Side-chain swaps in a minibinder against a phosphotransferase system IIB component

The target was a phosphotransferase system IIB component from Bacillota.

Target sequence: MRQSVGQIVQAVGGKENIIAATHCVTRLRFALKDEGKVDKEALENIDIVKGSFSVNGQFQVVIGQGLVDKVYNEMVEMTGIGRATKQDIKDAAEKN

Starting binder: SKKEEKRARIKARLYKLFDEVINLVVKTRRKRRAVRAAAKAGKDEAKVAKKSKKLKKLAEKLIKLMDKLDDGEEDVDKDEEELEELEKEVKEL

A model of the two together, with the target as the first chain:
Amino acid sequence: MRQSVGQIVQAVGGKENIIAATHCVTRLRFALKDEGKVDKEALENIDIVKGSFSVNGQFQVVIGQGLVDKVYNEMVEMTGIGRATKQDIKDAAEKN
Amino acid sequence: SKKEEKRARIKARLYKLFDEVINLVVKTRRKRRAVRAAAKAGKDEAKVAKKSKKLKKLAEKLIKLMDKLDDGEEDVDKDEEELEELEKEVKEL
Repeated sequence: MRQSVGQIVQAVGGKENIIAATHCVTRLRFALKDEGKVDKEALENIDIVKGSFSVNGQFQVVIGQGLVDKVYNEMVEMTGIGRATKQDIKDAAEKN
Repeated sequence: SKKEEKRARIKARLYKLFDEVINLVVKTRRKRRAVRAAAKAGKDEAKVAKKSKKLKKLAEKLIKLMDKLDDGEEDVDKDEEELEELEKEVKEL
């Protein structure tokens, strides 16, 4: 788990590229500084990642039910980026 | 209320359809990799790539609808019509 989460953080451009992050039932949701730094091929090769999509000003990574909460918790612990709400992500995406 | 019950039923149908589409995205990606590895046949790879692109666009539409329903900002009847259209698109794949 921890190695795969580190790979996700790196594939979205590193913690410095993450403005804010949250999750829903099936997906991680990122507000990123520069989506051009995303390596989608690397994401697709991570075992827990099913896909990724840029939707509604958010970069979303599909993990699947049952794992996404654990993945998010590990990412927050690893990067120190703080927990965010869905509104926080919307606000961050609109400012950037 | 009846609107809230209908919204819950639509949400359940939508999440089920999204799971189906995501599983197809994964399966098609695996098939595309296998076709590339085995033969590098341009016509076969192009056909699988076109299907992969169509599935990804469907997944994007589903995510947009899921976000609308999570925010509670849309007309339930309109959302149901959109879901029915997406269900038809999946059937035609």

All structures and binding effects described here were computed, and none was measured.

The first mutant put methionine in place of Val26, lysine in place of Met66 and tyrosine in place of Asp67, and the predicted call was that binding went far down. In the starting design, the first incumbent, Asp67 on the binder's second helix formed salt bridges with target Arg27 and Arg29 and hydrogen bonds with target Asn56 and Gln60. Val26 rested on target Lys50, while Met66 grazed target Thr26 and Arg27. The mutant had no reliable pose. Removing an acid and adding a lysine beside two arginines was a plausible cause, though the swaps were not separated.

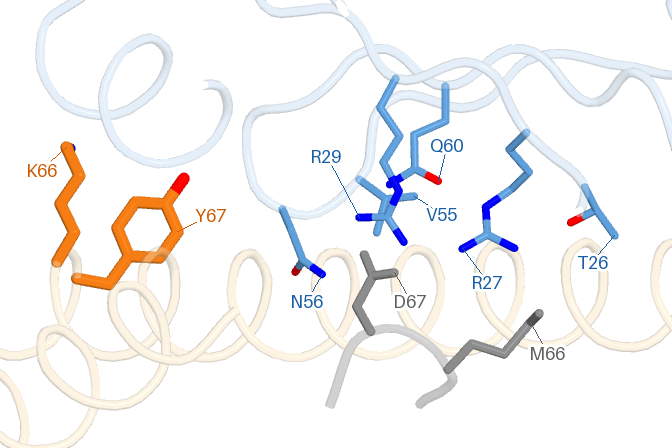
Tyrosine in place of Asp67 and lysine in place of Met66, laid onto the earlier pose near target Thr26, Arg27 and Arg29, with old side chains gray, new ones orange and target residues blue. Dashes in these pictures mark polar contacts in a single prediction; the text follows the consensus of the predictions, so the two can differ.

With asparagine in place of Phe18 and glutamate in place of Asp67, there was reason to expect far weaker binding. Again the model could not place the binder with confidence. Phe18, on the first helix, had packed against target Val62, a job that suits a small polar amide poorly. Glutamate kept the charge at 67 but reached one carbon farther. Either swap could have been responsible.

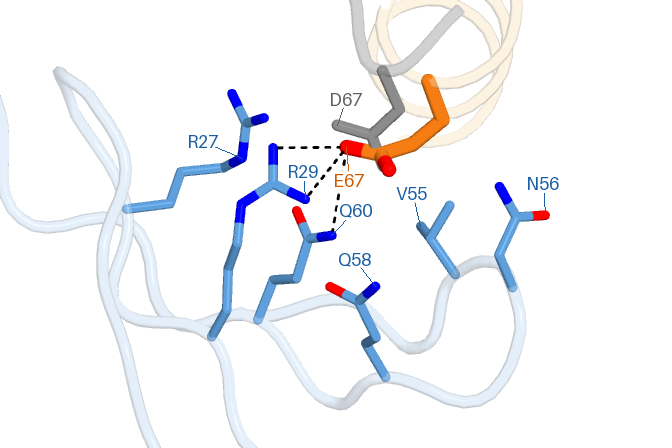
Glutamate in place of Asp67, with target Arg27, Arg29, Asn56 and Gln60.

Next to the incumbent, a mutant with phenylalanine in place of Tyr15, phenylalanine in place of Arg29 and lysine in place of Asp71 was predicted to bind far worse. No dependable pose emerged. Tyr15 had lain against target Val25, and binder Arg29 had packed on target Glu44 while hydrogen bonding to the backbone of target Lys50. Phenylalanine cannot donate that bond, and lysine at 71 would face a like charge in Asp71's salt-bridge partner, target Lys90.

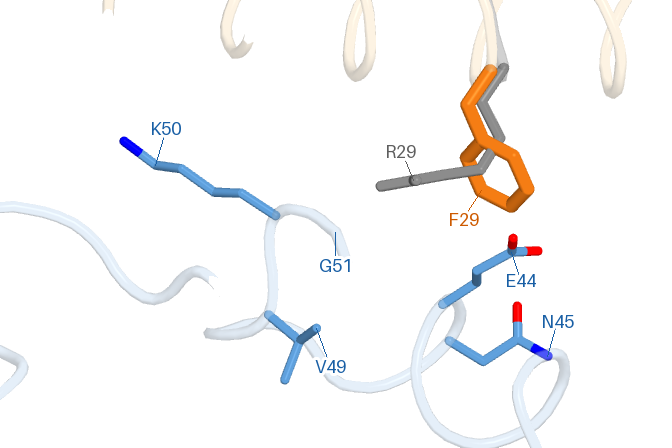
Phenylalanine in place of binder Arg29, with target Glu44, Val49 and Lys50.

When it came to glutamate in place of Asp19 and methionine in place of Ile22, predicted binding got better. Position 19 had no steady contact either way. Met22, on the first helix, touched the same target residues as isoleucine had: Lys50, Phe53 and Val62. Its flexible chain may have fitted that largely nonpolar surface more closely, but the contacts did not settle which swap helped. This mutant became the incumbent.

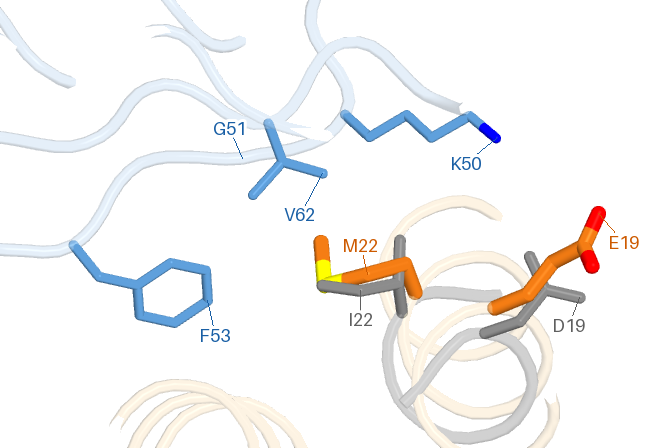
Methionine in place of Ile22 and glutamate in place of Asp19, with target Lys50, Phe53 and Val62.

With tyrosine in place of Lys6 and lysine in place of Arg30, computed affinity about matched the incumbent's. Neither first-helix position held a steady contact before or after, and the swaps were dropped.

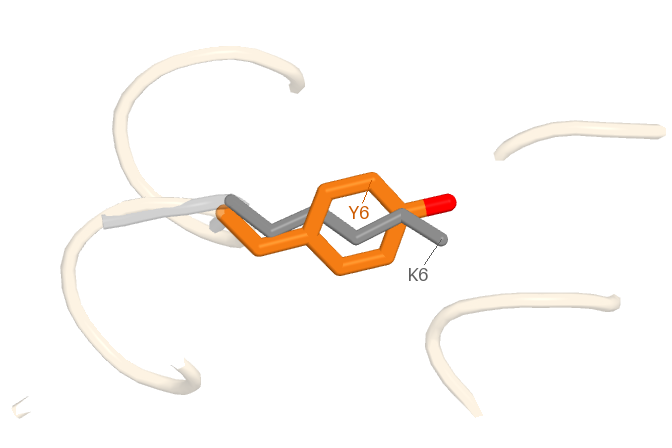
Tyrosine in place of Lys6, with no target residue close enough to draw.

Binding after valine in place of Ile10 and isoleucine in place of Glu60 was, by prediction, essentially unchanged. Position 10 stayed off the interface. Glu60, on the second helix, had only brushed target Phe53, Ser54 and Val55, whereas isoleucine packed against Phe53 and Val55. That looked like a sensible hydrophobic match, but the pair brought no net gain and was not kept.

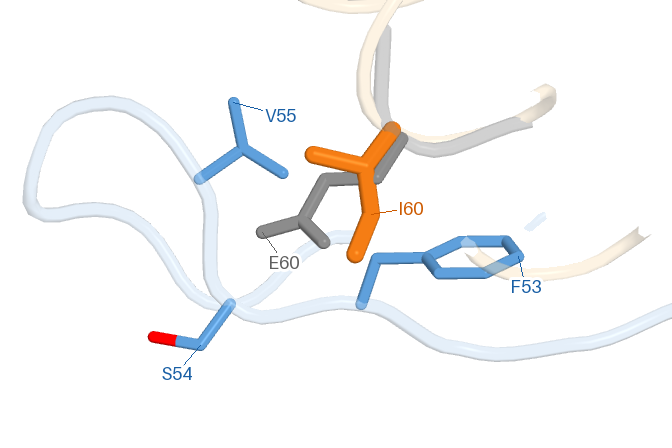
Isoleucine in place of Glu60, with target Phe53, Ser54 and Val55.

For methionine in place of Tyr15 and aspartate in place of Val26, the computed call was that binding went down. Tyr15 had covered target Val25 and Thr26 in the incumbent, while methionine reached only Val25. Asp26 merely skimmed target Val49 and Lys50, forming no salt bridge to replace valine's packing on the lysine. Binder Asn23 and Arg29 gained hydrogen bonds, which apparently did not make up for the thinner packing.

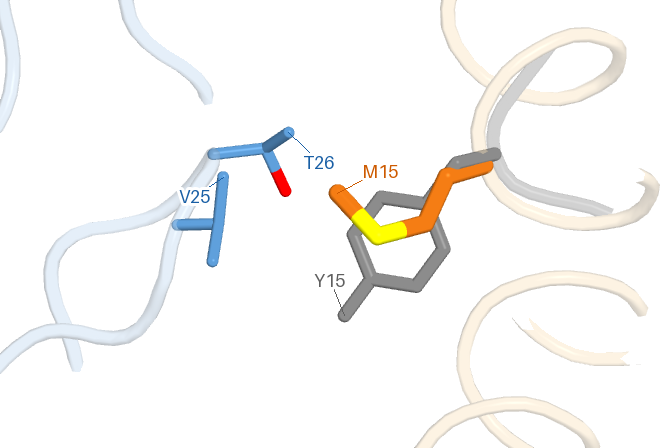
Methionine in place of Tyr15, with target Val25 and Thr26.

There was reason to expect that tryptophan in place of Phe18 and lysine in place of binder Arg29 made binding weaker. Phe18 had touched target Arg27 and Val62, and the bulkier ring kept only Val62. Lys29 lost the backbone hydrogen bond to target Lys50 and hardly reached target Glu44. Binder Lys56 also gave up its salt bridge to Glu44 and sat near the like charge of target Lys40. Despite some new packing by the second helix, this suggested a less favorable seating.

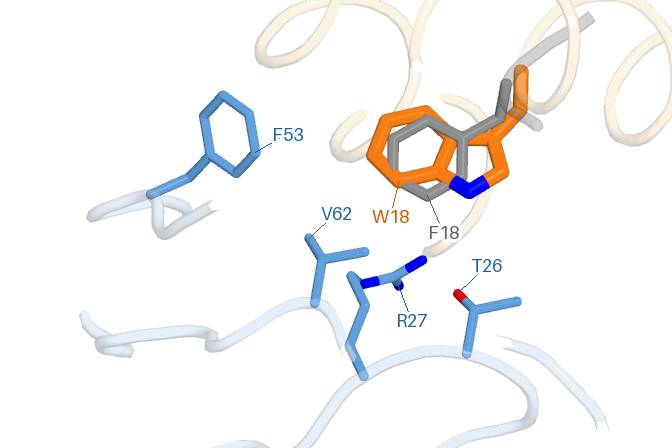
Tryptophan in place of Phe18, with target Arg27, Phe53 and Val62.

Against the incumbent, a mutant with lysine in place of Ala41, methionine in place of Ser52 and glutamate in place of Lys78 was predicted to bind better. These positions, in a loop, the second helix and the third helix respectively, made no steady target contact. However, binder Arg29 and Arg32 both gained salt bridges to target Glu44, so the benefit may have come indirectly through how the binder sat. All three swaps were carried forward.

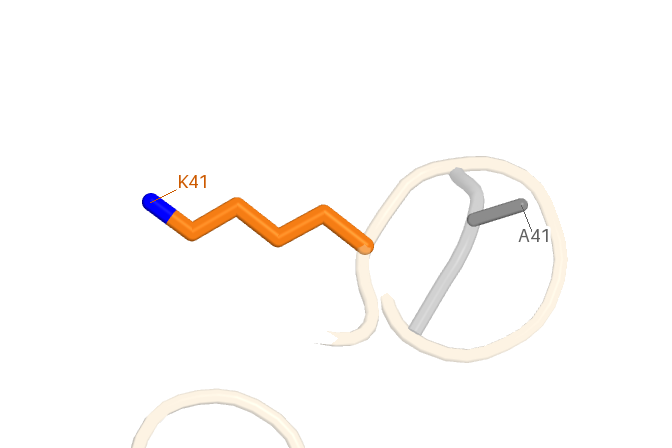
Lysine in place of Ala41, with no target residue near enough to show.

As for leucine in place of binder Arg29 and valine in place of Asp67, modelled binding got far worse. Leu29 scarcely touched target Glu44, losing both the salt bridge and the bond to the target Lys50 backbone. Val67 made only glancing contact with target Arg29, Asn56 and Gln60, and binder Asp70 lost a salt bridge to target Lys86. Hydrocarbon side chains presumably left these polar target groups without good partners.

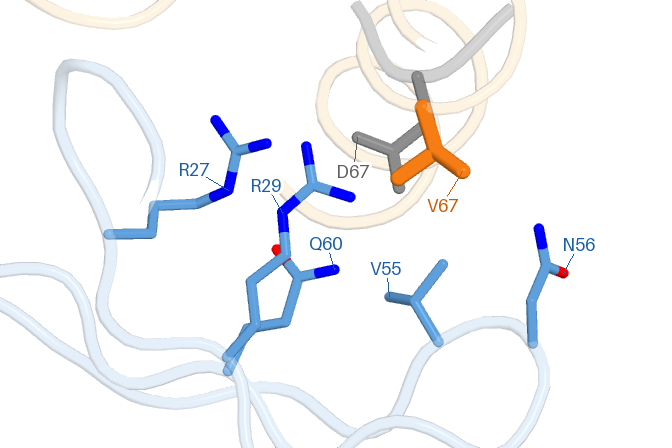
Valine in place of Asp67, with target Arg27, Arg29, Asn56 and Gln60.

With valine in place of Leu14, isoleucine in place of Glu60 and alanine in place of Ile63, predicted affinity decreased. Position 14 made no steady contact, and Ile60 again packed on target Phe53 and Val55. Ile63 had spanned target Arg27, Phe53 and Val55, but alanine reached only Phe53. Binder Phe18 picked up that ring while Met22 and Ala59 lost it, and Asp67 lost its bond to target Gln60. A gap at 63 seemed the likeliest cause, although Val14 could have affected the fold.

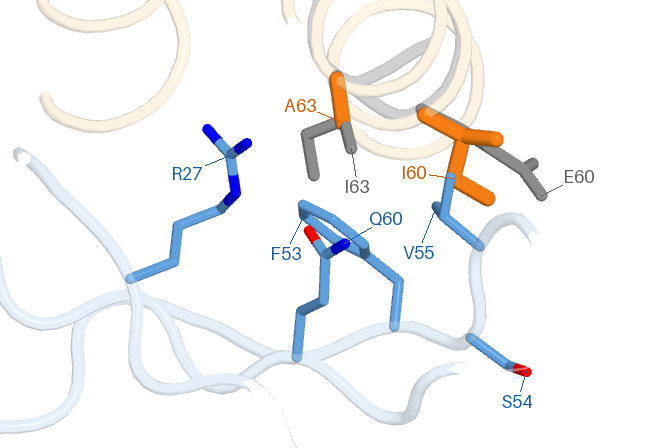
Alanine in place of Ile63 and isoleucine in place of Glu60, with target Arg27, Phe53 and Val55.

Binding after leucine in place of Val35 and isoleucine in place of Glu60 was predicted to improve. Position 35, on the first helix, had no steady contact. Ile60 once more turned a light touch into packing on target Phe53 and Val55, and binder Lys56 joined it on Phe53. Fuller coverage of that patch may have helped, but Ile60 had brought no gain in its earlier combinations, so it could not take sole credit. This became the incumbent.

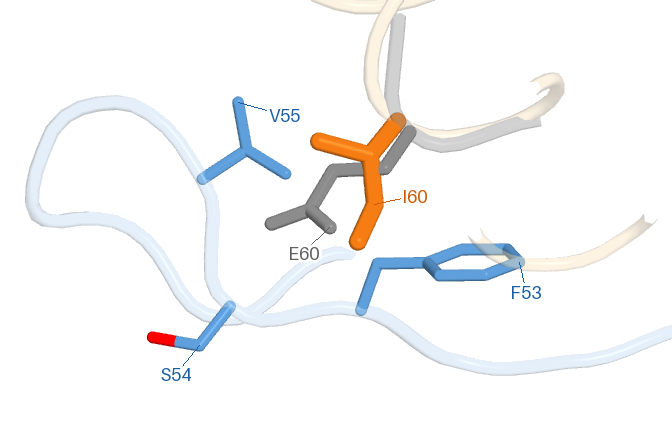
Isoleucine in place of Glu60, beside target Phe53, Ser54 and Val55.

The predicted call for glutamate in place of Lys56 and arginine in place of Lys64 was that binding stayed about flat. Glu56 kept the packing on target Phe53 but brought a like charge near target Glu44. Arg64 only grazed target Val55, where lysine had packed, while binder Tyr15 gained contact with target Thr26. These shifts were apparently minor or offsetting, and the incumbent stayed.

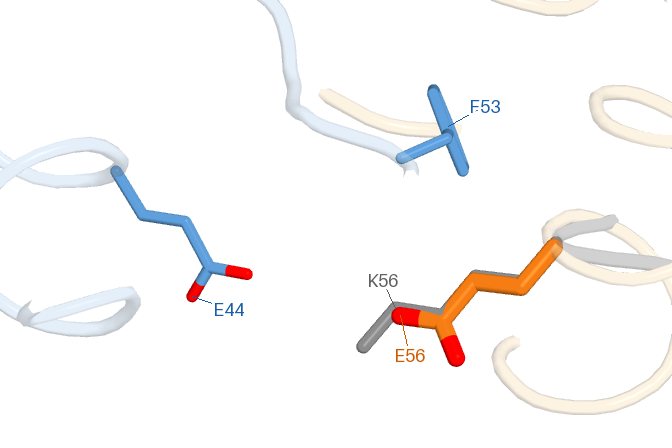
Glutamate in place of Lys56, with target Glu44 and Phe53.

With phenylalanine in place of Tyr15, glycine in place of Asn23 and lysine in place of binder Arg29, binding was expected to be neither stronger nor weaker. Phe15 extended the contact from target Val25 to Thr26 and Gln65, and glycine gave up only a faint touch on target Lys50. Lys29 lacked the salt bridge to target Glu44, but this time kept the packing and the Lys50 backbone bond. Binder Arg33 lost its bond to target Asn45. The swaps were not kept, but their tolerance suggested that Phe15 and Lys29 alone had not caused the earlier losses.

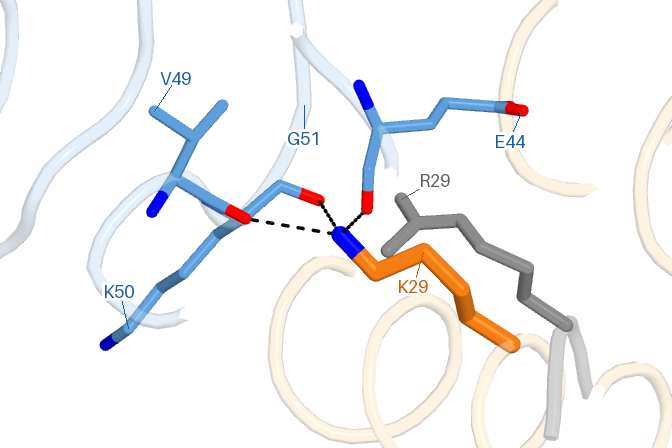
Lysine in place of binder Arg29, with target Glu44, Val49 and Lys50.

Next to the incumbent, the mutant with methionine in place of Val26 and asparagine in place of Asp67 bound far worse in the model. Met26 still packed on target Lys50. Asn67 hydrogen bonded to target Arg27 and Arg29, but both salt bridges and the bonds to target Asn56 and Gln60 were gone. Since asparagine has nearly aspartate's shape, this pointed to the charge at 67, though Met26 was never tested alone.

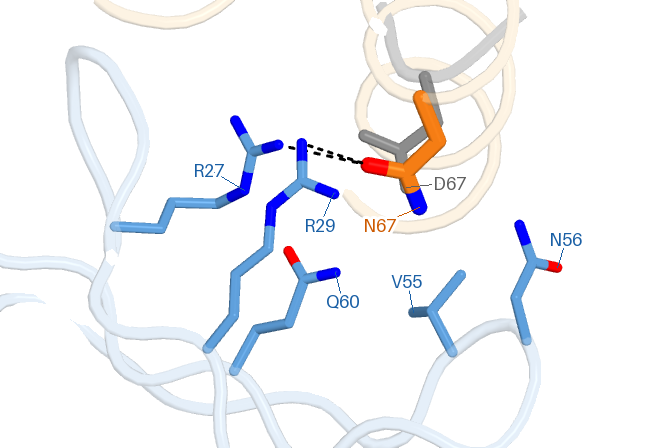
Asparagine in place of Asp67, with target Arg27, Arg29, Asn56 and Gln60.

When it came to glutamate in place of Lys3 and glutamine in place of Arg32, predicted binding stayed about where it was. Neither position had a steady contact in the incumbent or the mutant, so Arg32's earlier salt bridge had not persisted. Binder Arg33 added packing on target Asn45, and the swaps were left behind.

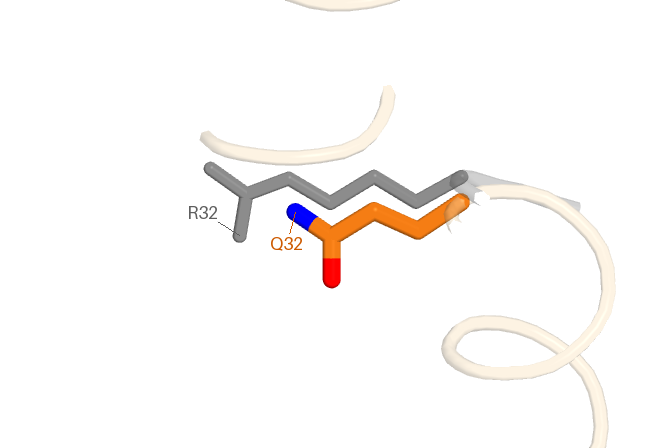
Glutamine in place of Arg32, with no target residue within drawing range.

With glutamate in place of Ile63 and tryptophan in place of Asp71, computed affinity fell far below the incumbent's. Glu63 kept isoleucine's neighbors and added a salt bridge to target Arg27 and a hydrogen bond to target Gln60. Yet binder Met22, Lys56 and Ala59 all lost target Phe53, although Phe18 gained it. Trp71 merely leaned on target Lys86, where aspartate had paired with both Lys86 and Lys90. Burying a charge beside the hydrophobic patch and losing those pairs probably outweighed the new bonds.

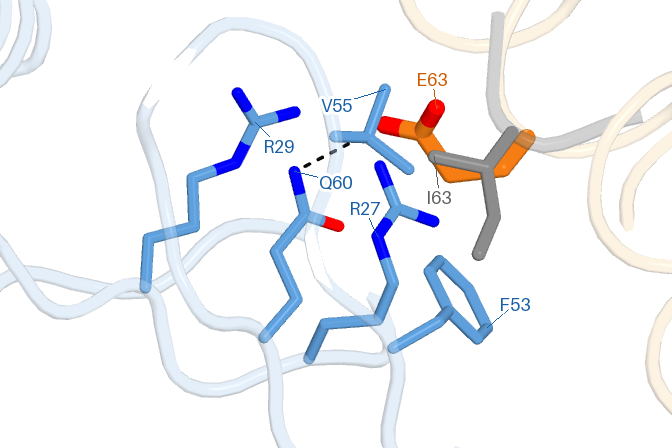
Glutamate in place of Ile63, with target Arg27, Phe53, Val55 and Gln60.

Modelled binding after glutamate in place of Ala12 and arginine in place of Lys47 was about unchanged. Both positions remained clear of steady target contact, and the incumbent was retained.

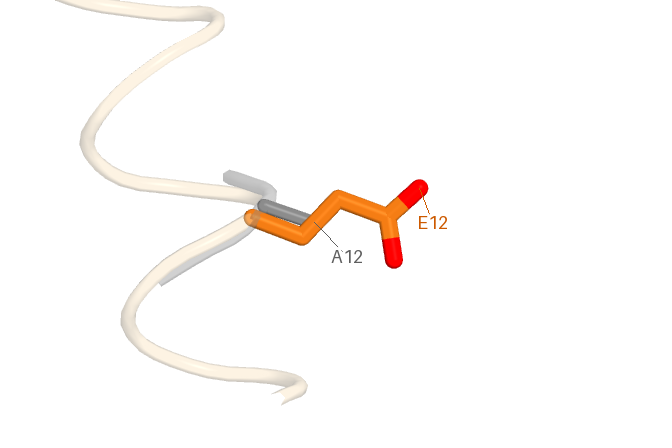
Glutamate in place of Ala12, with no target residue close enough to appear.

For glutamate in place of Arg33 and threonine in place of Ile63, the predicted call was that binding went far down. Glu33 lost arginine's hydrogen bond to target Asn45. The smaller, more polar Thr63 held target Phe53 and Val55 but not Arg27. Binder Lys56 also lost Phe53, and Asp67 lost target Gln60, despite new contacts from Glu19, Arg29 and Met66 of the binder. Since the Asn45 bond had vanished harmlessly before, suspicion fell on position 63, although the charge reversal at 33 could also have hurt.

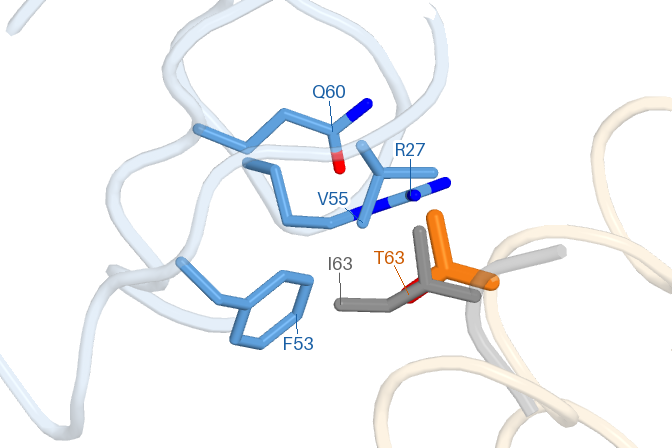
Threonine in place of Ile63, with target Arg27, Phe53, Val55 and Gln60.

The best design overall was therefore the last incumbent, carrying Glu19, Met22, Leu35, Lys41, Met52, Ile60 and Glu78. It had a confidently modelled interface and was predicted to bind far better than the start.

Final binder: SKKEEKRARIKARLYKLFEEVMNLVVKTRRKRRALRAAAKKGKDEAKVAKKMKKLKKLAIKLIKLMDKLDDGEEDVDEDEEELEELEKEVKEL

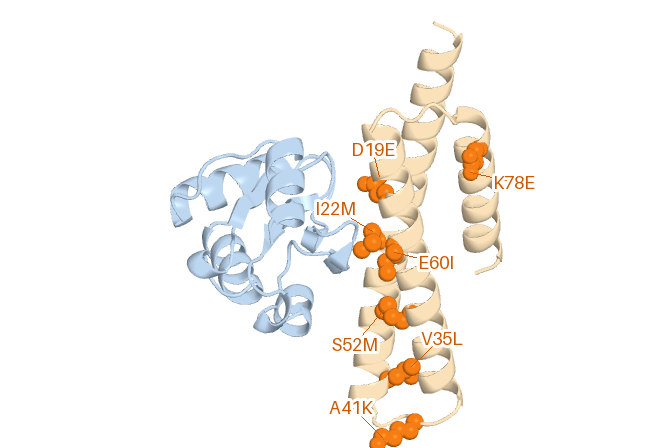
The final complex, with the target pale blue, the binder pale orange and side chains that differ from the start as orange spheres.

Taken together, the predictions favored hydrophobic coverage of target Phe53, Val55 and Val62, supplied by binder Phe18, Met22, Ala59, Ile60 and Ile63. At the edges, they favored an aromatic ring at binder position 15 against target Val25, and valine at 26 against target Lys50. Around that packing they favored complementary charges: binder Asp67 facing target Arg27 and Arg29, binder Asp71 facing target Lys86 and Lys90, and a long basic side chain at binder position 29, preferably arginine, reaching target Glu44 and the Lys50 backbone.

The swaps to avoid, with the caveat that each was tried in combination, were any replacement of Asp67 (even glutamate or asparagine), small or polar residues at 63, asparagine or tryptophan at 18, hydrophobic residues at 29 and loss of the acid at 71. Positions away from the interface were often neutral, yet they featured in every predicted improvement, so they remained worth exploring with the central contacts preserved.